Designing a nanobody against a bacterial cupin

A glutamate in a loop near the target's C-terminus is the landmark of this site, with nanobody side chains gathered around its negative charge. The target is a cupin from Alphaproteobacteria. Every complex here is a model, and every binding outcome is a prediction drawn from such models, not a measurement.

Target sequence: MKFKITRAKENKFESGLRGFFSYKNLGIEEATSGDFGANVIKAIEGKHANGEWHYHKLKFQMVFILKGSVEFEYKGEGTFTLNEGDVVYQPPEIHHREIKHSDDLELIEITSPAEFETISLSKNN

Starting nanobody: QVQLVESGGALVQPGGSLRLSCAASGFIFSETGMRWYRQAPGKEREWVAGMKSDGSSKSYEDSVKGRFTISRDDARNTVYLQMNSLKPEDTAVYYCNVRGDPSYWGQGTQVTVSS

Predicted starting complex, target first:
């Protein structure tokens, strides 16, 4: 692991795989050789995430809402709207889904590891 | 449907070279950053290299810096990993990866470096 500053003026959002979100890589994956990841995630106007139930194979996940709102449902916990300034800790392999989000949603996601498997539960109800 | 297909893995001697390819489809490749990861037996996947969509930023894990080069060809929807001066510790399954929700991984290609 090495010391790193990621400068905002040299960093840009890139489109995500399915076009629902864009991602700003904060340089933590590189600095930690993939042990940790950090991204700013921004909604793309007029696009909505697939609301499928899923879980992640990871050790740590935290989401901090920077702007707008998102509604998540967590198996065994309930349904929650997260607003600007709210933080959720998602335990390893917690089953969850997104119900909806605002057009202006921005959040920071911090994970360990930086990349991880996501398992869709649409086939495993 | 998204697909990532890695190829080019082989058995090579120490000091040798390989070029890995990852053919992509099912998304707008020219707007998407690409990464290479690897997984050695009994270890977790580790990040190897990353490249932004416009080619403006390439980054490498310290142990491969100066030996590996990531590149992309938007006309062919393909990302490459040129691996030079290969060492036994480079032995792993190499995966390409694209960030999404969820992220997508290819099936991997085996690289083996041994005498």
């Amino acid at each position: 692991m090495k010391f790193k500053i990621t400068r905002a003026k040299e960093n840009k959002f890139e489109s995500g795989l399915r076009g629902f979100f864009s991602y700003k890589n904060l340089g933590i994956e590189e600095a930690t050789s993939g042990d940790f990841g950090a991204n700013v995630i921004k909604a793309i106007e007029g696009k909505h995430a697939n609301g499928e139930w899923h879980y992640h194979k990871l050790k740590f996940q935290m989401v901090f809402i920077l702007k707008g709102s998102v509604e998540f449902e967590y198996k065994g916990e309930g349904t929650f709207t997260l607003n600007e300034g709210d933080v959720v800790y998602q335990p390893p392999e917690i089953h969850h889904r997104e119900i909806k989000h605002s057009d202006d949603l921005e959040l920071i996601e911090i994970t360990s590891p930086a990349e991880f498997e996501t398992i869709s539960l649409s086939k495993n109800n | 449907q998204v697909q990532l297909v890695e190829s080019g893995g082989a058995l090579v001697q120490p000091g040798g070279s390989l070029r890995l390819s990852c053919a992509a489809s099912g998304f707008i490749f020219s707007e998407t950053g690409m990464r290479w990861y690897r997984q050695a037996p009994g270890k977790e996947r580790e990040w190897v290299a990353g490249m932004k969509s416009d080619g403006s930023s390439k980054s490498y894990e310290d142990s491969v810096k100066g030996r590996f080069t990531i590149s992309r060809d938007d006309a062919r929807n393909t990302v490459y990993l040129q691996m030079n001066s290969l060492k036994p510790e480079d032995t792993a399954v190499y995966y390409c990866n694209v960030r999404g929700d969820p992220s997508y991984w290819g099936q991997g290609t085996q690289v083996t470096v041994s005498s």

Numbering runs sequentially along each chain, not by an antibody scheme. That glutamate is Glu115, and the target also presents Glu29 and Glu30 on a helix and a loop running through Glu14, Gly16 and Leu17. All replacements are in the nanobody. Each design is built on and compared with the template, the best sequence so far.

Design 1. Replacing arginine 35 to histidine in CDR1 and lysine 52 to histidine in CDR2 makes predicted affinity fall sharply. In the template, Arg35 forms salt bridges with the target's Glu29 and Glu115, while Lys52 hydrogen-bonds to target Asn11 and rests against Glu14. The variant has no reliable placement. Short, mostly neutral histidines probably serve this acidic surface poorly.

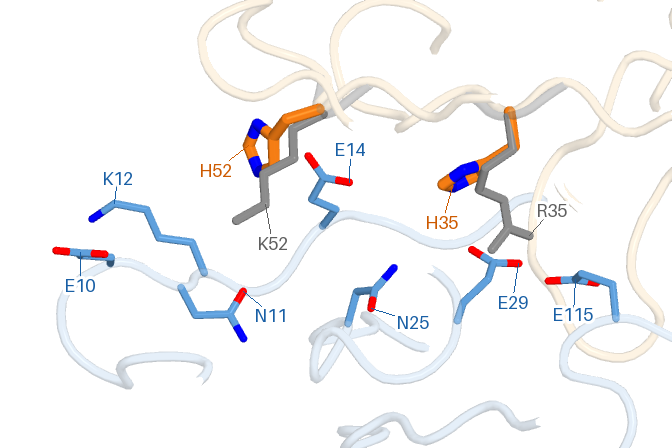
Histidines 35 and 52, laid onto the template's pose near target Asn11, Glu14, Glu29 and Glu115, with old side chains gray, new ones orange and target residues blue. Throughout, dashed lines are the polar contacts of just the one model drawn; the text follows the consensus of the predictions, so the two can differ.

Design 2. Glutamate 31 to glycine in CDR1, with serine 53 to arginine in CDR2, leaves predicted affinity about level. Both positions give up side-chain hydrogen bonds, to target Ser15 and Glu14 respectively, and Arg53 leans on Glu14 instead. Their backbone hydrogen bonds survive, which may explain the tolerance.

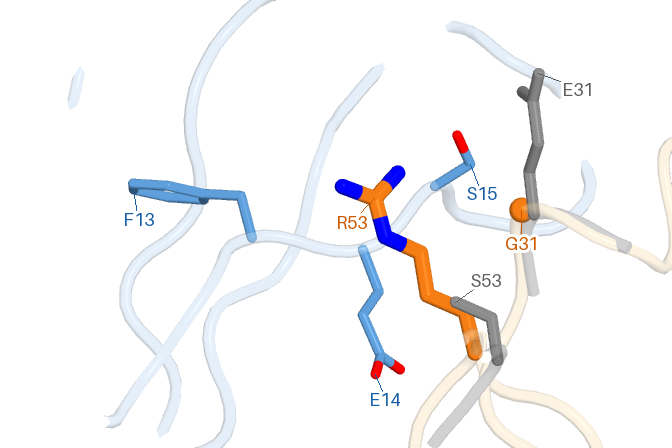
Serine 53 to arginine and glutamate 31 to glycine, beside target Glu14 and Ser15.

Design 3. Aspartate 101 to tyrosine, in CDR3, is neither favored nor disfavored by the calculation. The ring lies against target Phe21, as the aspartate does, and the backbone adds a hydrogen bond to target Arg18. Pairing aromatic rings brings no evident benefit here.

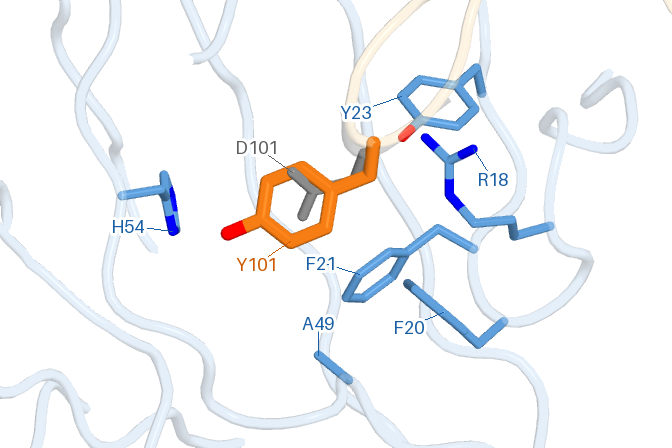
Aspartate 101 to tyrosine, with target Arg18, Phe21 and Tyr23.

Design 4. Arginine 35 to glutamine, with serine 53 to aspartate, is predicted to weaken binding greatly. No dependable complex emerges. Neutral glutamine cannot form salt bridges with target Glu29 and Glu115, and aspartate puts a negative charge where serine hydrogen-bonds to target Glu14. Either could be responsible.

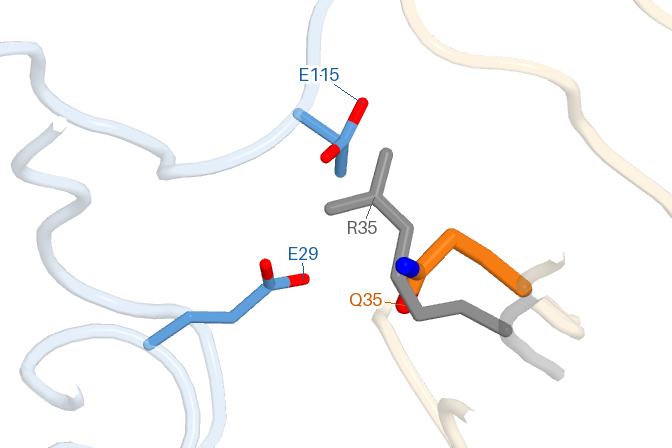
Arginine 35 to glutamine, with target Glu29 and Glu115.

Design 5. With serine 59 to phenylalanine in CDR2, predicted binding hardly moves. Either side chain sits against target Glu30, a charged partner with little to offer a ring. Elsewhere, nanobody Ile28 gains contact with target Gly16 while some contacts with Leu17 and Glu14 lapse, apparently an even trade.

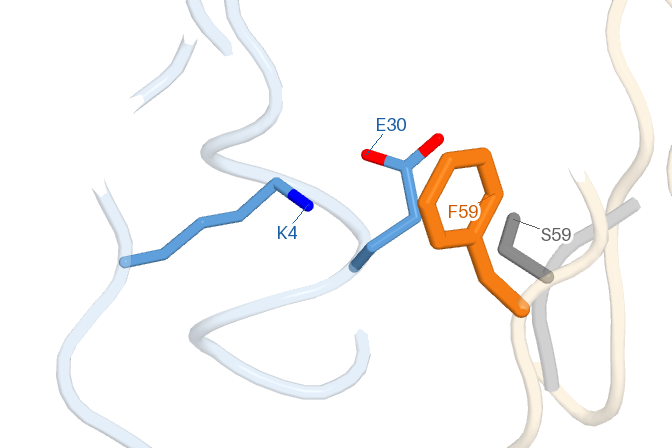
Serine 59 to phenylalanine, near target Lys4 and Glu30.

Design 6. Glycine 33 to alanine in CDR1, with serine 53 to glycine, underperforms in silico. Both template residues hydrogen-bond to target Glu14, and neither new one has a polar side chain to offer it. A weaker hold on that glutamate is plausible, but the variant's pose is too uncertain to tell.

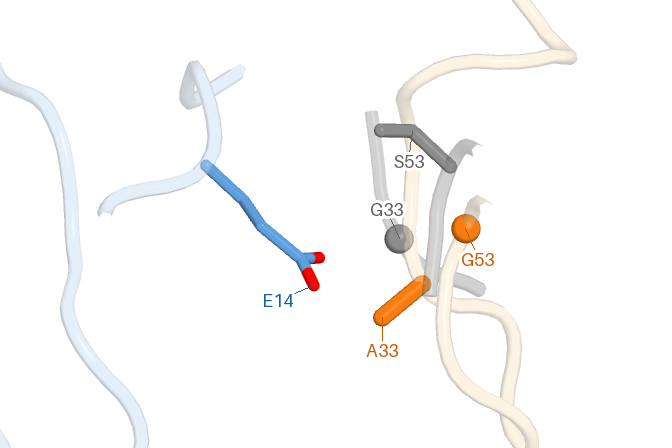
Serine 53 to glycine and glycine 33 to alanine, around target Glu14.

Design 7. Glycine 33 to methionine, with lysine 52 to glycine, is predicted to diminish binding. The model cannot settle on a placement. Methionine may crowd the backbone hydrogen bond to target Glu14, while glycine removes the lysine that reaches target Asn11. Their effects cannot be separated.

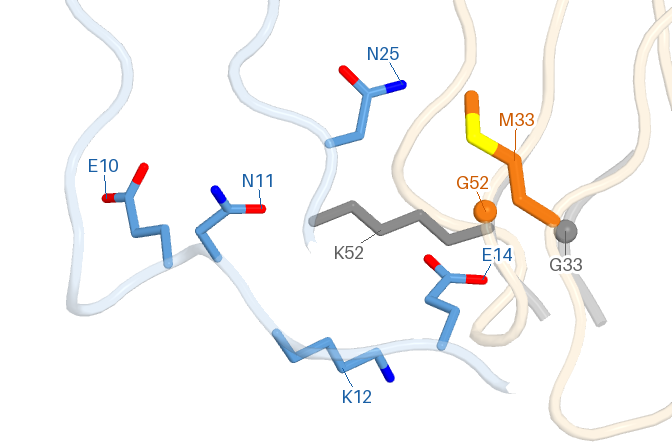
Lysine 52 to glycine and glycine 33 to methionine, near target Asn11 and Glu14.

Design 8. Threonine 32 to serine in CDR1, with proline 102 to phenylalanine in CDR3, performs much like the template in silico. Position 32 only grazes the target either way. Phe102 keeps proline's contact with target Thr118 and reaches His54, but backbone hydrogen bonds to target Glu14 and Leu17 disappear elsewhere, perhaps offsetting the gain.

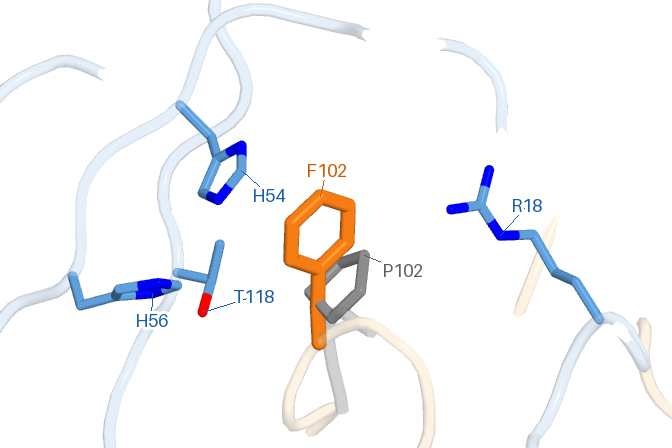
Proline 102 to phenylalanine, with target His54 and Thr118.

Design 9. Arginine 35 to lysine is predicted to boost binding greatly, and becomes the template. Lysine keeps the salt bridges to target Glu29 and Glu115 but packs against Glu29 rather than Glu115. Framework Trp47 gains a backbone hydrogen bond with target Ser33, although hydrogen bonds to target Ser15 and Leu17 are lost. The compact charged tip probably fits between the glutamates better than arginine's broad guanidinium.

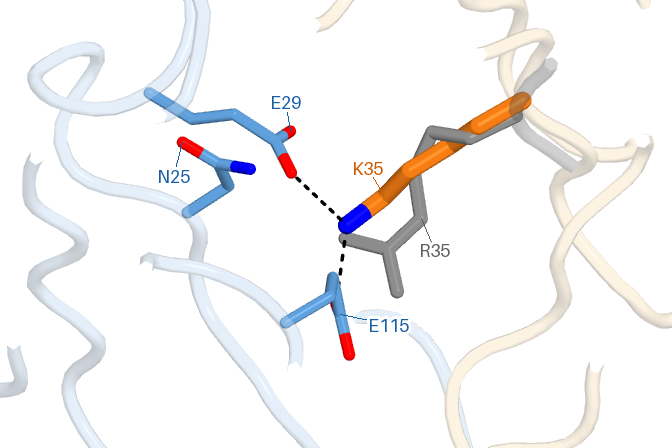
Arginine 35 to lysine, with target Asn25, Glu29 and Glu115.

Design 10. Lysine 35 to histidine, with aspartate 101 to asparagine, is heavily disfavored by the calculation. No credible pose results. In this template Asp101 hydrogen-bonds to target Tyr23 and, through its backbone, Arg18, which asparagine could in principle also do. Suspicion falls more on losing the charge that bridges target Glu29 and Glu115.

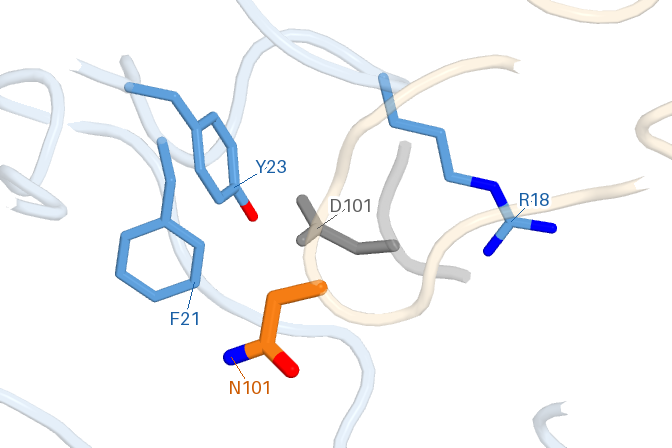
Aspartate 101 to asparagine, with target Arg18, Phe21 and Tyr23.

Design 11. After serine 59 to alanine and, in CDR3, valine 98 to tyrosine, predicted affinity falls steeply. Ser59 merely brushes target Glu30, whereas Val98 nestles against target Leu17. The much larger tyrosine may not fit there, though without a trustworthy pose this remains a guess.

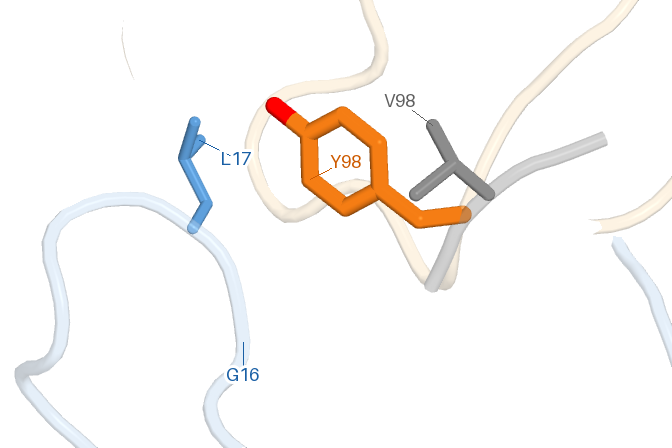
Valine 98 to tyrosine, beside target Gly16 and Leu17.

Design 12. Proline 102 to aspartate makes no appreciable difference to predicted binding. Aspartate keeps the contact with target Thr118 and adds a hydrogen bond to it. Nanobody Ser103 gains one to the backbone of target Phe116, while Asp101 loses its bond to target Arg18. The template stays.

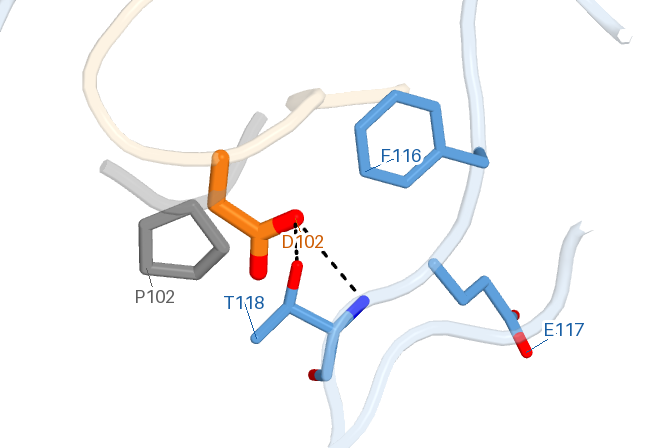
Proline 102 to aspartate, alongside target Phe116, Glu117 and Thr118.

Design 13. Lysine 35 to phenylalanine, with aspartate 101 to leucine, underperforms by a wide margin in silico. The complex is unresolved. Phenylalanine cannot compensate the charges of target Glu29 and Glu115, and leucine's side chain cannot hydrogen-bond to target Tyr23. So far, every design lacking a positive charge at 35 has fared poorly, though always with a second replacement.

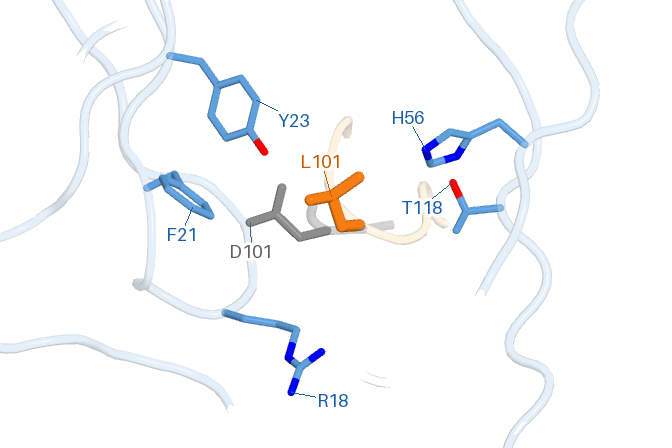
Aspartate 101 to leucine, among target Arg18, Phe21 and Tyr23.

Design 14. Glycine 33 to serine, with proline 102 to aspartate, is predicted to strengthen binding, and both enter the template. Where glycine now scarcely reaches target Glu14, serine hydrogen-bonds to it through backbone and hydroxyl. Asp102 again bonds to target Thr118. Since that replacement alone changes little in design 12, the serine probably supplies the gain.

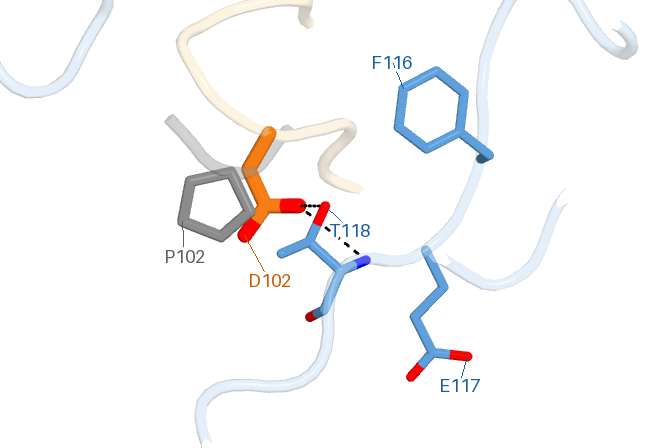
Proline 102 to aspartate, next to target Phe116, Glu117 and Thr118.

Design 15. Glycine 100 to leucine and aspartate 102 to serine, both in CDR3, outperform the template in silico and are carried forward. Position 100 trades a backbone hydrogen bond to target Tyr23 for packing against Gly16 and Leu17, while Ser102 all but lets go of target Thr118. Nanobody Ile28 engages target Gly16 as Phe27 and Val98 leave target Leu17. Leucine's nonpolar cover is an appealing explanation, but neither replacement is tested alone.

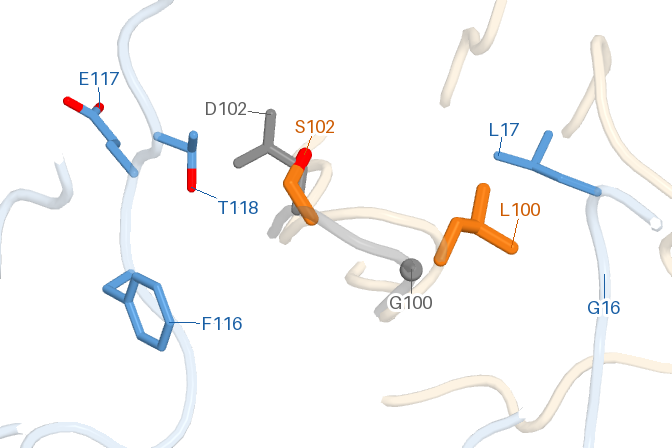
Glycine 100 to leucine and aspartate 102 to serine, with target Gly16, Leu17 and Thr118.

Design 16. Threonine 32 to alanine, with serine 102 to arginine, leaves the prediction essentially unchanged. Position 32 stays peripheral. Arg102 lies along target Thr118 and hydrogen-bonds to Ser120, while nanobody Arg99 loses its bond to the backbone of target Ala114. Position 102 seems to accept very different chemistries.

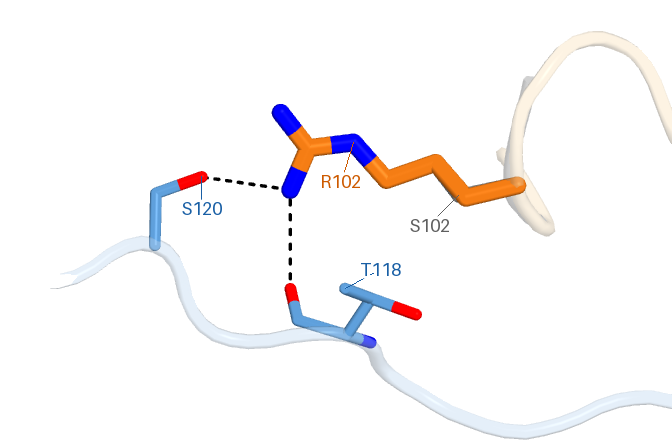
Serine 102 to arginine, with target Thr118 and Ser120.

Design 17. Lysine 35 to arginine, with leucine 100 to glycine, is predicted to diminish binding substantially. Arginine still bridges target Glu29 and Glu115, but framework Tyr37 no longer packs against Glu29. Gly100 recovers its bond to target Tyr23, and nanobody Phe27 and Val98 return to target Leu17 as Ile28 leaves Gly16. Design 9 suggests that arginine accounts for at least part of the loss.

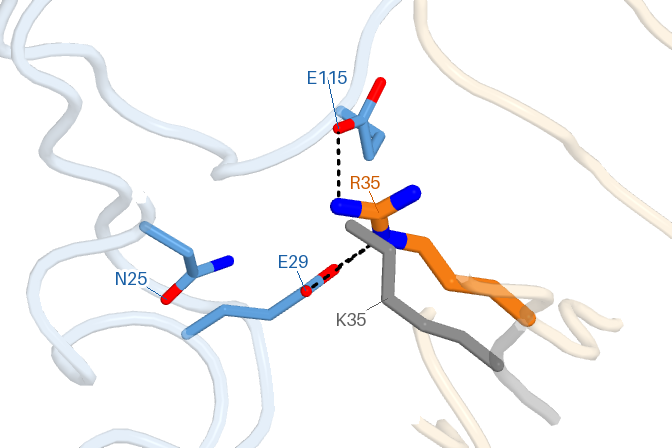
Lysine 35 to arginine, near target Asn25, Glu29 and Glu115.

Design 18. Aspartate 101 to arginine makes predicted affinity fall a long way. Asp101 now rests against target Leu17, and the variant has no convincing pose. That contact does not explain the loss. Since bulky tyrosine is tolerated in an earlier template, reversing the charge near nanobody Arg99 and target Arg18 may matter more than size.

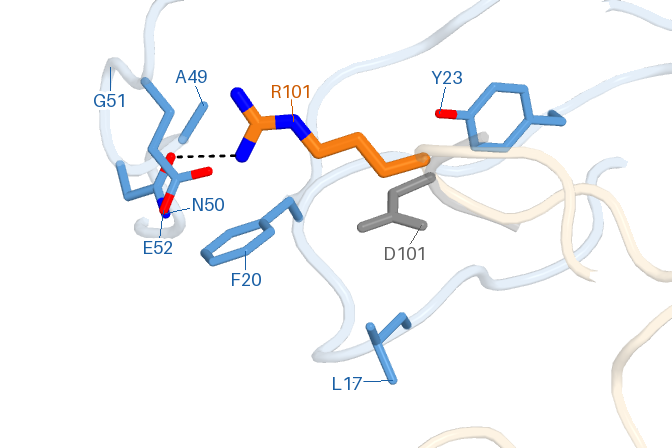
Aspartate 101 to arginine, with target Leu17, Phe20 and Tyr23.

The best overall is design 15, which carries Ser33, Lys35, Leu100 and Ser102. Its interface is confidently modeled, and it far outperforms the starting nanobody in silico.

Final nanobody: QVQLVESGGALVQPGGSLRLSCAASGFIFSETSMKWYRQAPGKEREWVAGMKSDGSSKSYEDSVKGRFTISRDDARNTVYLQMNSLKPEDTAVYYCNVRLDSSYWGQGTQVTVSS

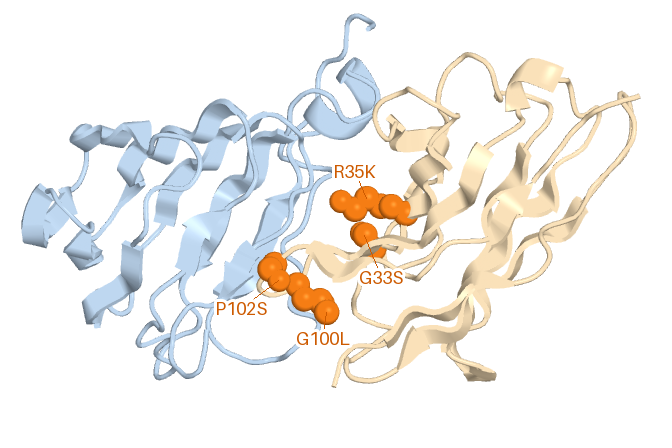
The final complex, target pale blue and nanobody pale orange, with side chains that differ from the start as orange spheres.

Above all, the predictions favor a positive charge at nanobody position 35, lysine rather than arginine, between target Glu29 and Glu115. Around it, the untested nanobody residues Tyr37, Trp47, Arg99, Ser103 and Trp105 enclose those glutamates, with Arg99 also forming a salt bridge to target Glu109. The predictions also favor a small hydrogen-bond donor at 33 for target Glu14 and, less certainly, leucine at 100 against target Gly16 and Leu17. Positions 31, 32, 59 and 102 appear permissive.

The calculation disfavors arginine at 101. On the evidence of paired replacements, it also argues against uncharged residues at 35, nonpolar side chains at 33, losing Lys52, aspartate or glycine at 53, and tyrosine at 98.